This site on the Rae1 protein homolog from Osteoglossocephalai poses a mixed chemical problem. A binder has to cover a stretch of nonpolar side chains, mostly on strands, while accommodating the charges of Asp177, Arg190, Glu198 and Arg205. Every structure and outcome here is a computed prediction, not a laboratory measurement.

Target sequence: MSLFGANTGFGTGGTGVFGSTTTDSHNPMKDVEVTSPPDDSISCLAFSPPTMPGNFLIGGSWANDVRCWEVQDNGQTVPKAQQMHTGPVLDACWSDDGSKVFTASCDKTAKMWDLNSNQAMQIAQHDGPIKAIHWIKAPNYSCIMTGSWDKTLKFWDTRSPNPMMSLQMPERCYCADVVYPMAVVATAERGLIVYQLENQPSEFRRIDSPLKHQVNRLK

Starting minibinder: GPRYFQLELSITNPGNPDDVRVRDFASDDMEELVDDIEEFVDEIDEEDENKSDDDPFEIKIKLR

Folding the sequences together gives this model.
Amino acid sequence: MSLFGANTGFGTGGTGVFGSTTTDSHNPMKDVEVTSPPDDSISCLAFSPPTMPGNFLIGGSWANDVRCWEVQDNGQTVPKAQQMHTGPVLDACWSDDGSKVFTASCDKTAKMWDLNSNQAMQIAQHDGPIKAIHWIKAPNYSCIMTGSWDKTLKFWDTRSPNPMMSLQMPERCYCADVVYPMAVVATAERGLIVYQLENQPSEFRRIDSPLKHQVNRLK
Amino acid sequence: GPRYFQLELSITNPGNPDDVRVRDFASDDMEELVDDIEEFVDEIDEEDENKSDDDPFEIKIKLR
């Protein structure tokens, strides 16, 4: 059972209140589209991979929490679990088999969240907010990629506290996406950096330069 | 082969939310894909210079 391995995934002995659990709601299809807390608090969403039975949604917030809902066939959501960072959550992703959730935060950390045990542990550290987080499944390795406002792109083996690799970028990470064997990072100052991920990650090419704008004025 | 790179760039202007530019790129060759993206970015930079010196653009990326 890839959903929750134990009956104890939720804390009932205290303060585990889901704002989206105003479950008296009778709006099944609209609830699917608005399954999270009020829109000003939501920073990221991540749907579970299709390899899992069932459908799950992870929502991160500006209020430092990460929540998991089950999305039922009729569009209704059922709260399943939650976790906390000590700063706003900026991105989230799933492992390819759906067994783990990864979250990245303004608190400069990323966490790995095991939904079966509802245990989370820090697996990444940067010197600034982590803006992007992606799971990479390659034929010969698996890792987490983290892009940060500290102008670094780091790759982590979740079994080790130190990064496998740390790459410098010319500016802070704005956003990123990954489809093996390619990753692309957009940086501040209109930068785009393409990485290749075969065997190990490396920079393939930097597109865009701020200097191109100034040359055009001399024509 | 099965390697086929697809990328969507969305470029938005915070000062003019109606100014949204979306371009799709596809190739079975990563270098060709990146060359095409760079050409598109150069076109945007030239348009931006003609309109304003300081218009910031936001870039969003989606790989497929």

Residues numbered up to 64 are the binder's, and all higher numbers are the target's. The binder meets the site with a helix and two strands. Each mutant is built on and compared with the reference, the best design so far.

The first mutant is D48L+I59T. Helical Asp48 forms a salt bridge with Arg190, and strand residue Ile59 rests on Ala186. The predicted outcome for binding is an improvement, and this becomes the reference. The binder shifts, Leu48 only grazes Arg190, and Thr59 reaches Leu192 as well as Ala186. That salt bridge seems dispensable, though neither mutation can be credited alone.

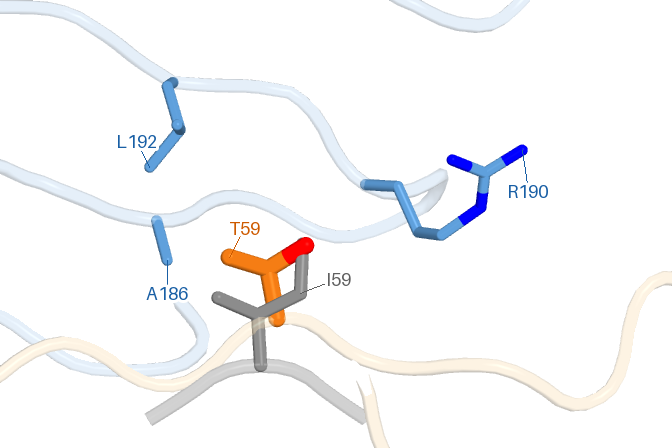
I59T near Ala186, Arg190 and Leu192, with the old side chain gray, the new one orange and target residues blue. In every panel, a dashed line is a polar contact in that particular model; the text goes by what most predictions agree on, which may be fewer bonds.

V41F+I44E changes two helix residues: Val41 lies against Ile207, and Ile44 brushes Arg190. The binder is now predicted to bind less readily. Phe41 adds Leu192, but Thr59 loses it, and Glu44 finds no lasting partner. The ring may simply displace a neighbor.

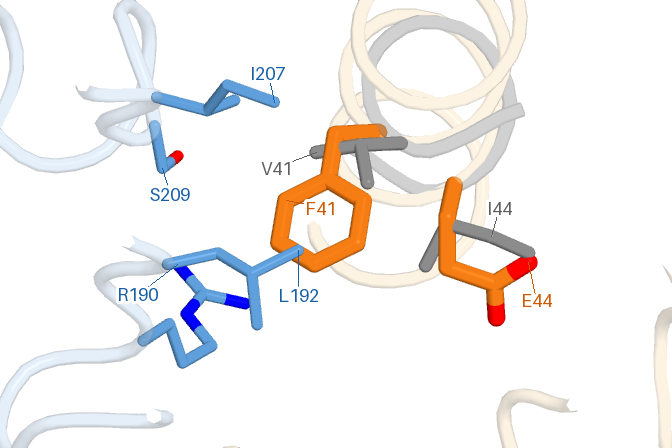
V41F and I44E with Arg190, Leu192, Ile207 and Ser209.

In L7I+E31M+E58R+R64K, the original residues touch Val184, Phe204, Tyr174 and, faintly, Val179, respectively. Probably, these mutations leave the binder binding far less tightly. No reliable bound arrangement emerges, so contacts cannot identify the cause.

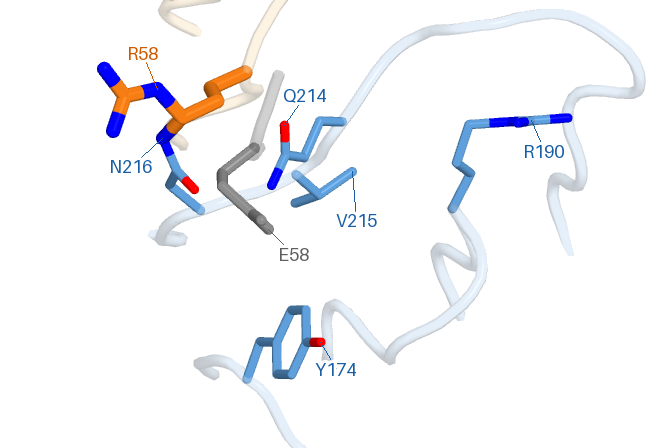
E58R with Tyr174, Arg190, Gln214, Val215 and Asn216.

R3Y+S52A+K60Y+K62R replaces Arg3, which meets Pro181 and pairs with Glu198; Ser52, which is free; Lys60, on Tyr174; and Lys62, just reaching Asp177. Modelled engagement of the target wanes sharply. The binder moves, Tyr3 lies against Tyr180 and Pro181, and the other three hold no contact. Losing the salt bridge and the Tyr174 contact may contribute.

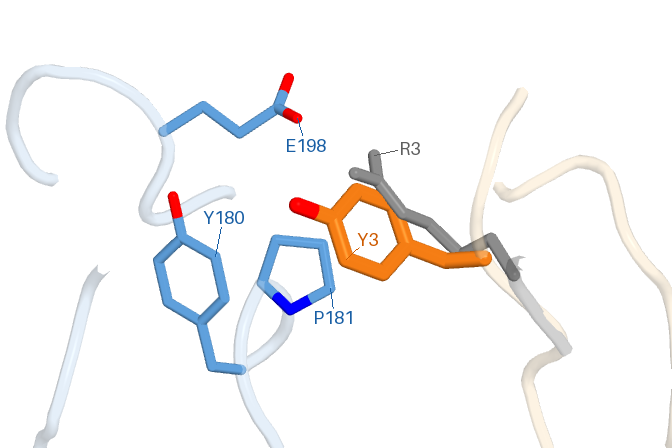
R3Y with Tyr180, Pro181 and Glu198.

P14V+D42K+D54T+R64F alters three residues with no stable target contact, plus terminal Arg64, which skims Val179. The computed outcome is an improvement, and all four carry forward. Phe64 also only skims Val179 and the others remain free, so contacts do not explain the gain.

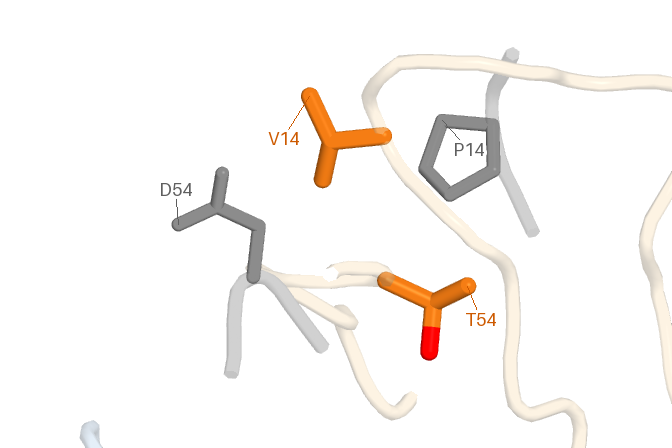
D54T and P14V, with no target residue close enough to draw.

Next is L7F+D45L+L63M+F64W. Leu7 touches Val184, Asp45 bonds to Arg190 and Ser209, and Phe64 grazes Val179. Leu63 sits among Asp177, Val178, Val179, Met182 and Val184, its backbone hydrogen-bonded to Asp177. This mutant is expected to bind much less readily. In a shifted complex, Met63 keeps that bond but loses Met182, while Leu45 cannot make aspartate's polar bonds. Either loss could matter.

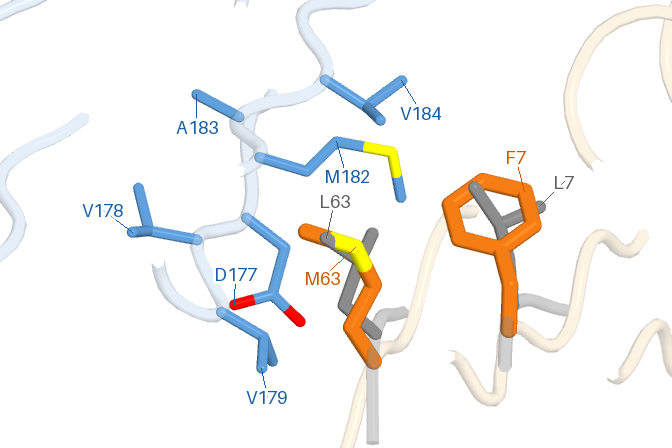
L63M and L7F with Asp177, Val178, Val179, Met182, Ala183 and Val184.

In Y4K+F5Y+E39Q+P56E, only Phe5 starts with steady contacts, to Pro181 and Met182. The mutations probably leave the binder binding more tightly, and it becomes the reference. Tyr5 keeps both contacts, and Lys4 edges toward Pro181 and Glu198 as Arg3 loses its salt bridge. Lysine may suit this acidic neighbor, but its share is unknown.

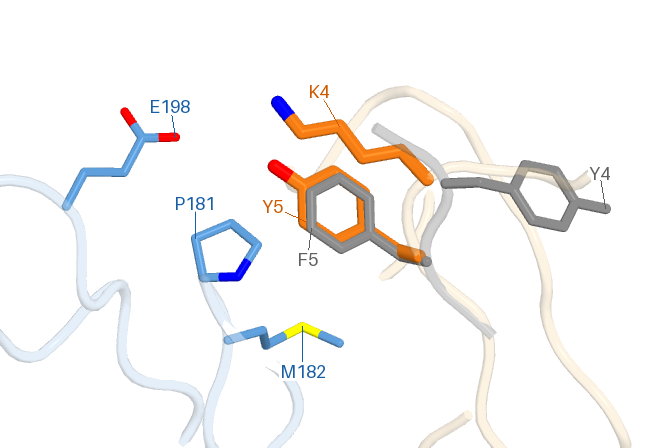
F5Y and Y4K with Pro181, Met182 and Glu198.

L7F+D53E+E58L+L63Y changes Leu7, now barely reaching Met182 and Val184; free Asp53; Glu58, hydrogen-bonded to Tyr174; and Leu63 in its nonpolar cluster. Predicted engagement falls steeply. The binder shifts, Phe7 meets Met182, Leu58 loses the hydrogen bond, and Tyr63 retains only Val179, without the backbone bond. Tyrosine may not fit where leucine does.

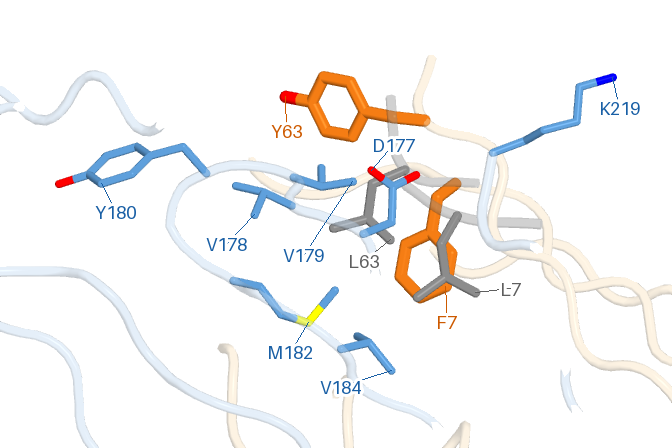
L63Y and L7F with Asp177, Val178, Val179, Tyr180, Met182, Val184 and Lys219.

D55L+F64R replaces a free loop aspartate and the phenylalanine grazing Val179. The predicted outcome is a decline. Leu55 brushes His213, Gln214 and Val215, and Arg64 still grazes Val179. Such light contacts offer no clear explanation.

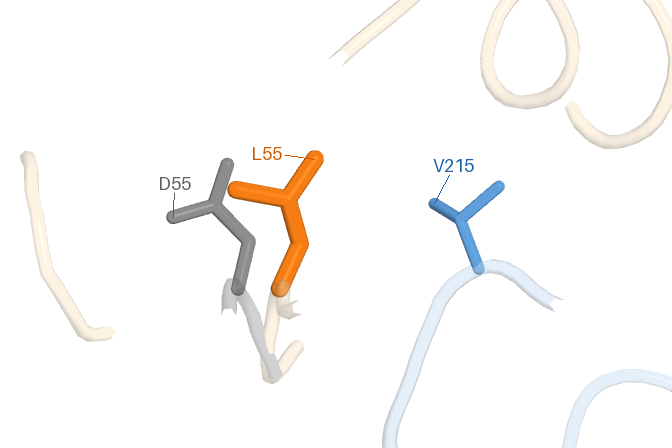
D55L beside Val215.

Y5R+L33R+D45L+F64M replaces Tyr5 on Pro181 and Met182, Leu33 on Met182, Asp45 on Arg190 and Pro210, and Phe64 near Val179. The binder is now predicted to bind far less readily. It shifts, Arg5 loses both contacts, Arg33 lies against Met182, and Leu45 keeps only Pro210. Charge beside a nonpolar patch and the missing salt bridge are both plausible costs.

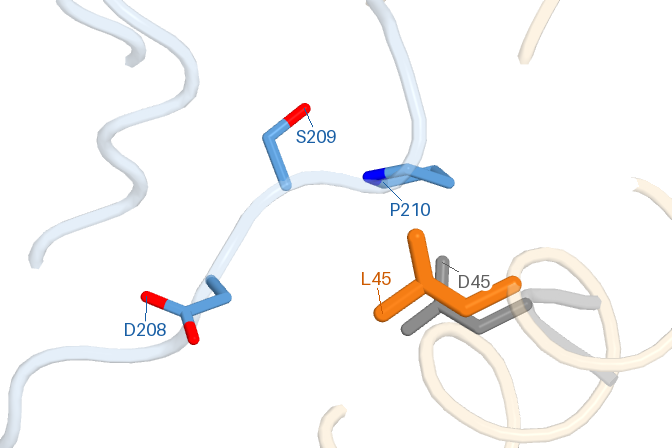
D45L with Asp208, Ser209 and Pro210, the old binder laid onto the new pose.

In Q6R+V34A+F64H, Gln6 is free, Phe64 skims Val179, and helical Val34 touches Val194, Phe204, Arg205 and Ile207. Probably, the binder holds about as tightly as before, and the reference stays. Ala34 keeps Phe204 and Arg205 while Met30 picks up Val194, perhaps compensating for the smaller side chain.

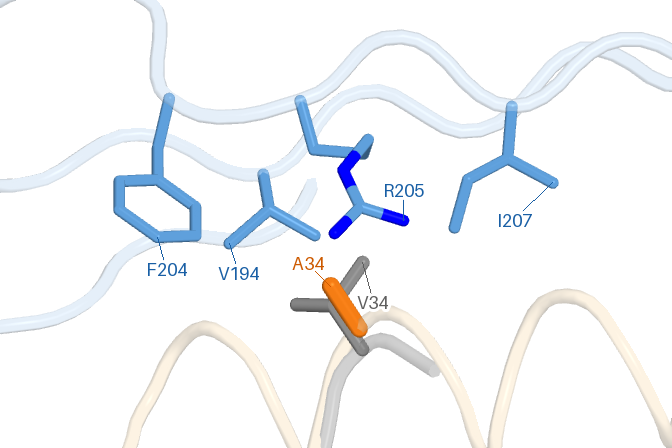
V34A with Val194, Phe204, Arg205 and Ile207.

L9D+L63V changes Leu9, lightly touching Leu192, and Leu63 in its cluster. Computed engagement weakens greatly. The binder moves and Asp9 pairs with Arg190, but Val63 only brushes Asp177, its packing and backbone bond gone. Valine may be too short, and aspartate may disturb the nonpolar face.

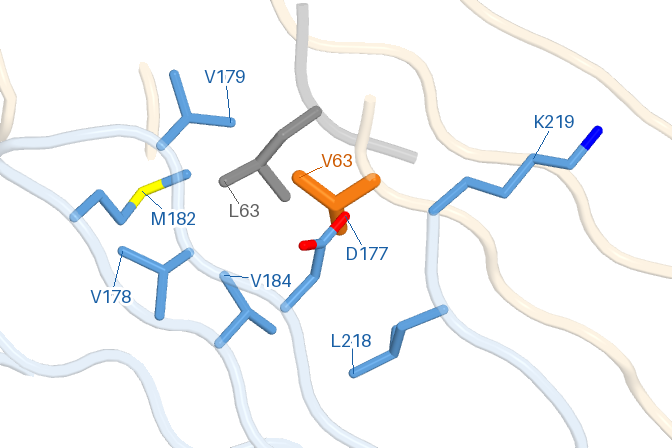
L63V with Asp177, Val178, Val179, Met182, Val184, Leu218 and Lys219.

E49K+D53N changes Glu49, which grazes Gln214, and free Asp53. The predicted outcome is essentially no change, and neither mutation is kept. Neither new residue holds a target contact, consistent with peripheral positions.

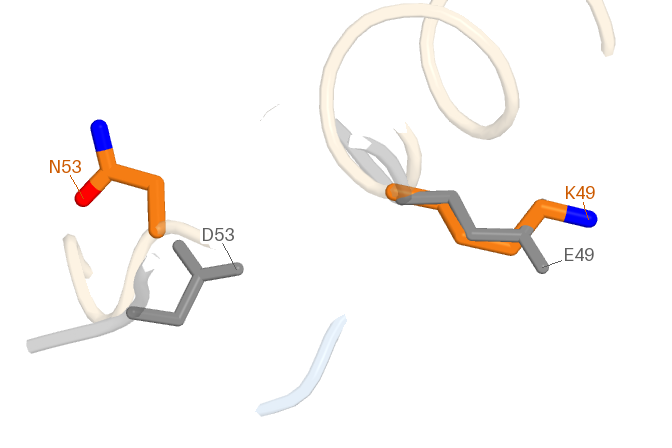
D53N and E49K, the old binder laid onto the new pose, with no target residue close enough to draw.

I11F+V34A+D55S changes free Ile11 and Asp55, along with Val34 on Val194, Phe204, Arg205 and Ile207. The binder is now expected to bind more readily and becomes the reference. Phe11 brushes Leu192, Ser55 brushes Arg190, Ala34 keeps Arg205, and Met30 again gains Val194. Since V34A also appears in a neutral mutant, the other two may contribute, though none is isolated.

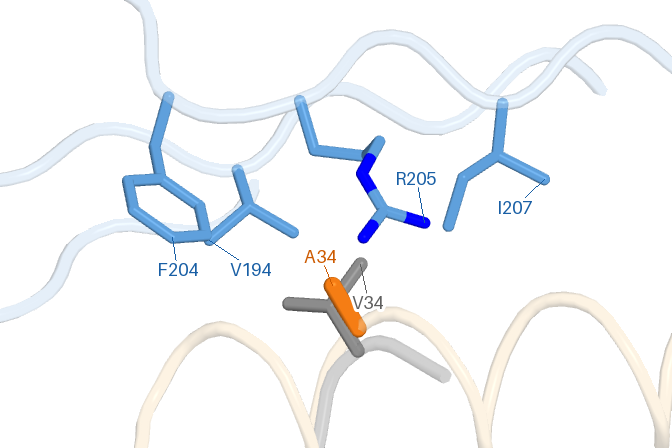
V34A with Val194, Phe204, Arg205 and Ile207.

I37Y+D45E+T59G replaces Ile37 on Ile207, Thr59 on Ala186, and Asp45, which bonds to Arg190 and Ser209 and touches Pro210 and Leu211. This probably leaves the binder binding far less tightly. It shifts, Tyr37 adds Leu192, and Gly59 makes a backbone bond with Gln214. However, Glu45 keeps only Pro210, and Ile61 loses Cys175 and Val184. The right charge at position 45 may be insufficient without the right length.

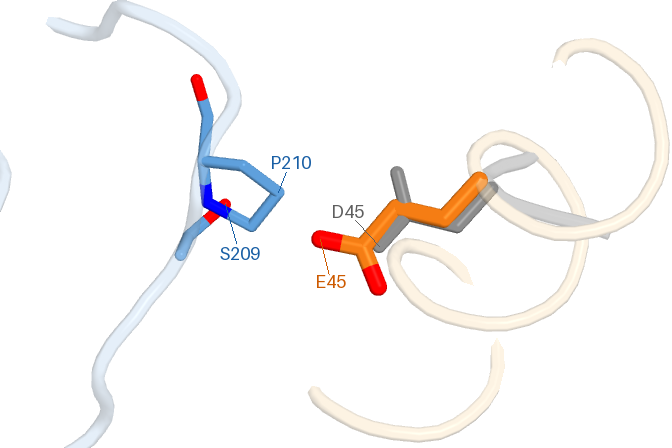
D45E with Ser209 and Pro210, the old binder laid onto the new pose.

In Y5F+D35N+E38P+E58Q, Tyr5 covers Pro181 and Met182, Asp35 and Glu38 pair with Arg205, and Glu58 rests on Tyr174. Modelled engagement wanes. Phe5 and Gln58 keep their partners, but Asn35 offers Arg205 only a hydrogen bond and Pro38 touches only Ile207. Glu31 also loses its bridge to Arg205. Weaker charge pairing is a likely cost, and proline may distort the helix.

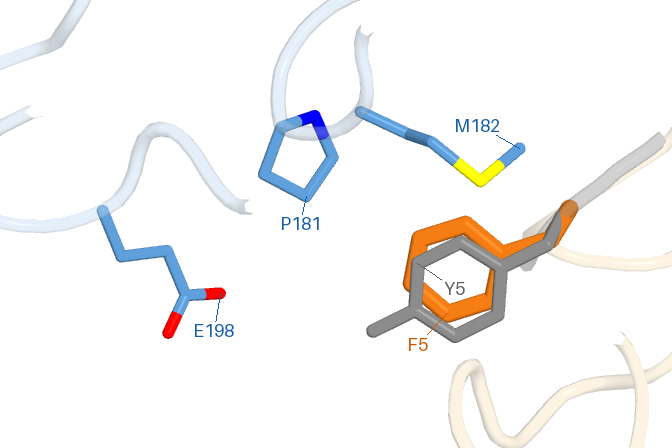
Y5F with Pro181, Met182 and Glu198.

The best design is therefore the reference established by I11F+V34A+D55S, which also carries D48L+I59T, P14V+D42K+D54T+R64F and Y4K+F5Y+E39Q+P56E. It is predicted to bind far better than the starting design, with a confidently modelled interface.

Final sequence: GPRKYQLELSFTNVGNPDDVRVRDFASDDMEELADDIEQFVKEIDEELENKSDTSEFETKIKLF

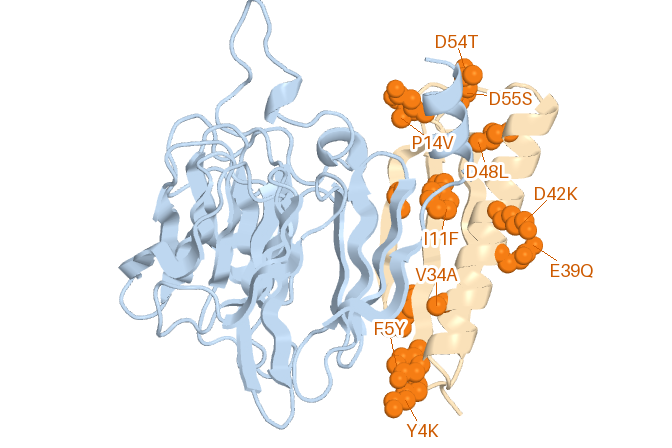
The final complex, with the target pale blue, the binder pale orange and side chains that differ from the start as orange spheres.

The predictions favor a binder that covers the target's strands with well-fitted nonpolar side chains. Ile61 spans Cys175 and Val184 through Ala186, while Leu63 fills the neighboring cluster and bonds through its backbone to Asp177. An aromatic residue at position 5 covers Pro181 and Met182. From the helix, Met30 and Leu33 meet Met182, Ile37 and Val41 meet Ile207, and Leu48 meets Leu211; alanine suffices at position 34.

Around this core, the predictions favor complementary charges: Glu31, Asp35 and Glu38 at Arg205, a short aspartate at position 45 for Arg190 and Ser209, and Lys4 near Glu198. They argue against replacing Leu7, Asp45, Glu58 or Leu63, placing arginine beside Met182, putting rings at positions 37 or 41, or stripping the acids from Arg205. Each warning rests on combined mutations, so the blame at any one position remains an inference.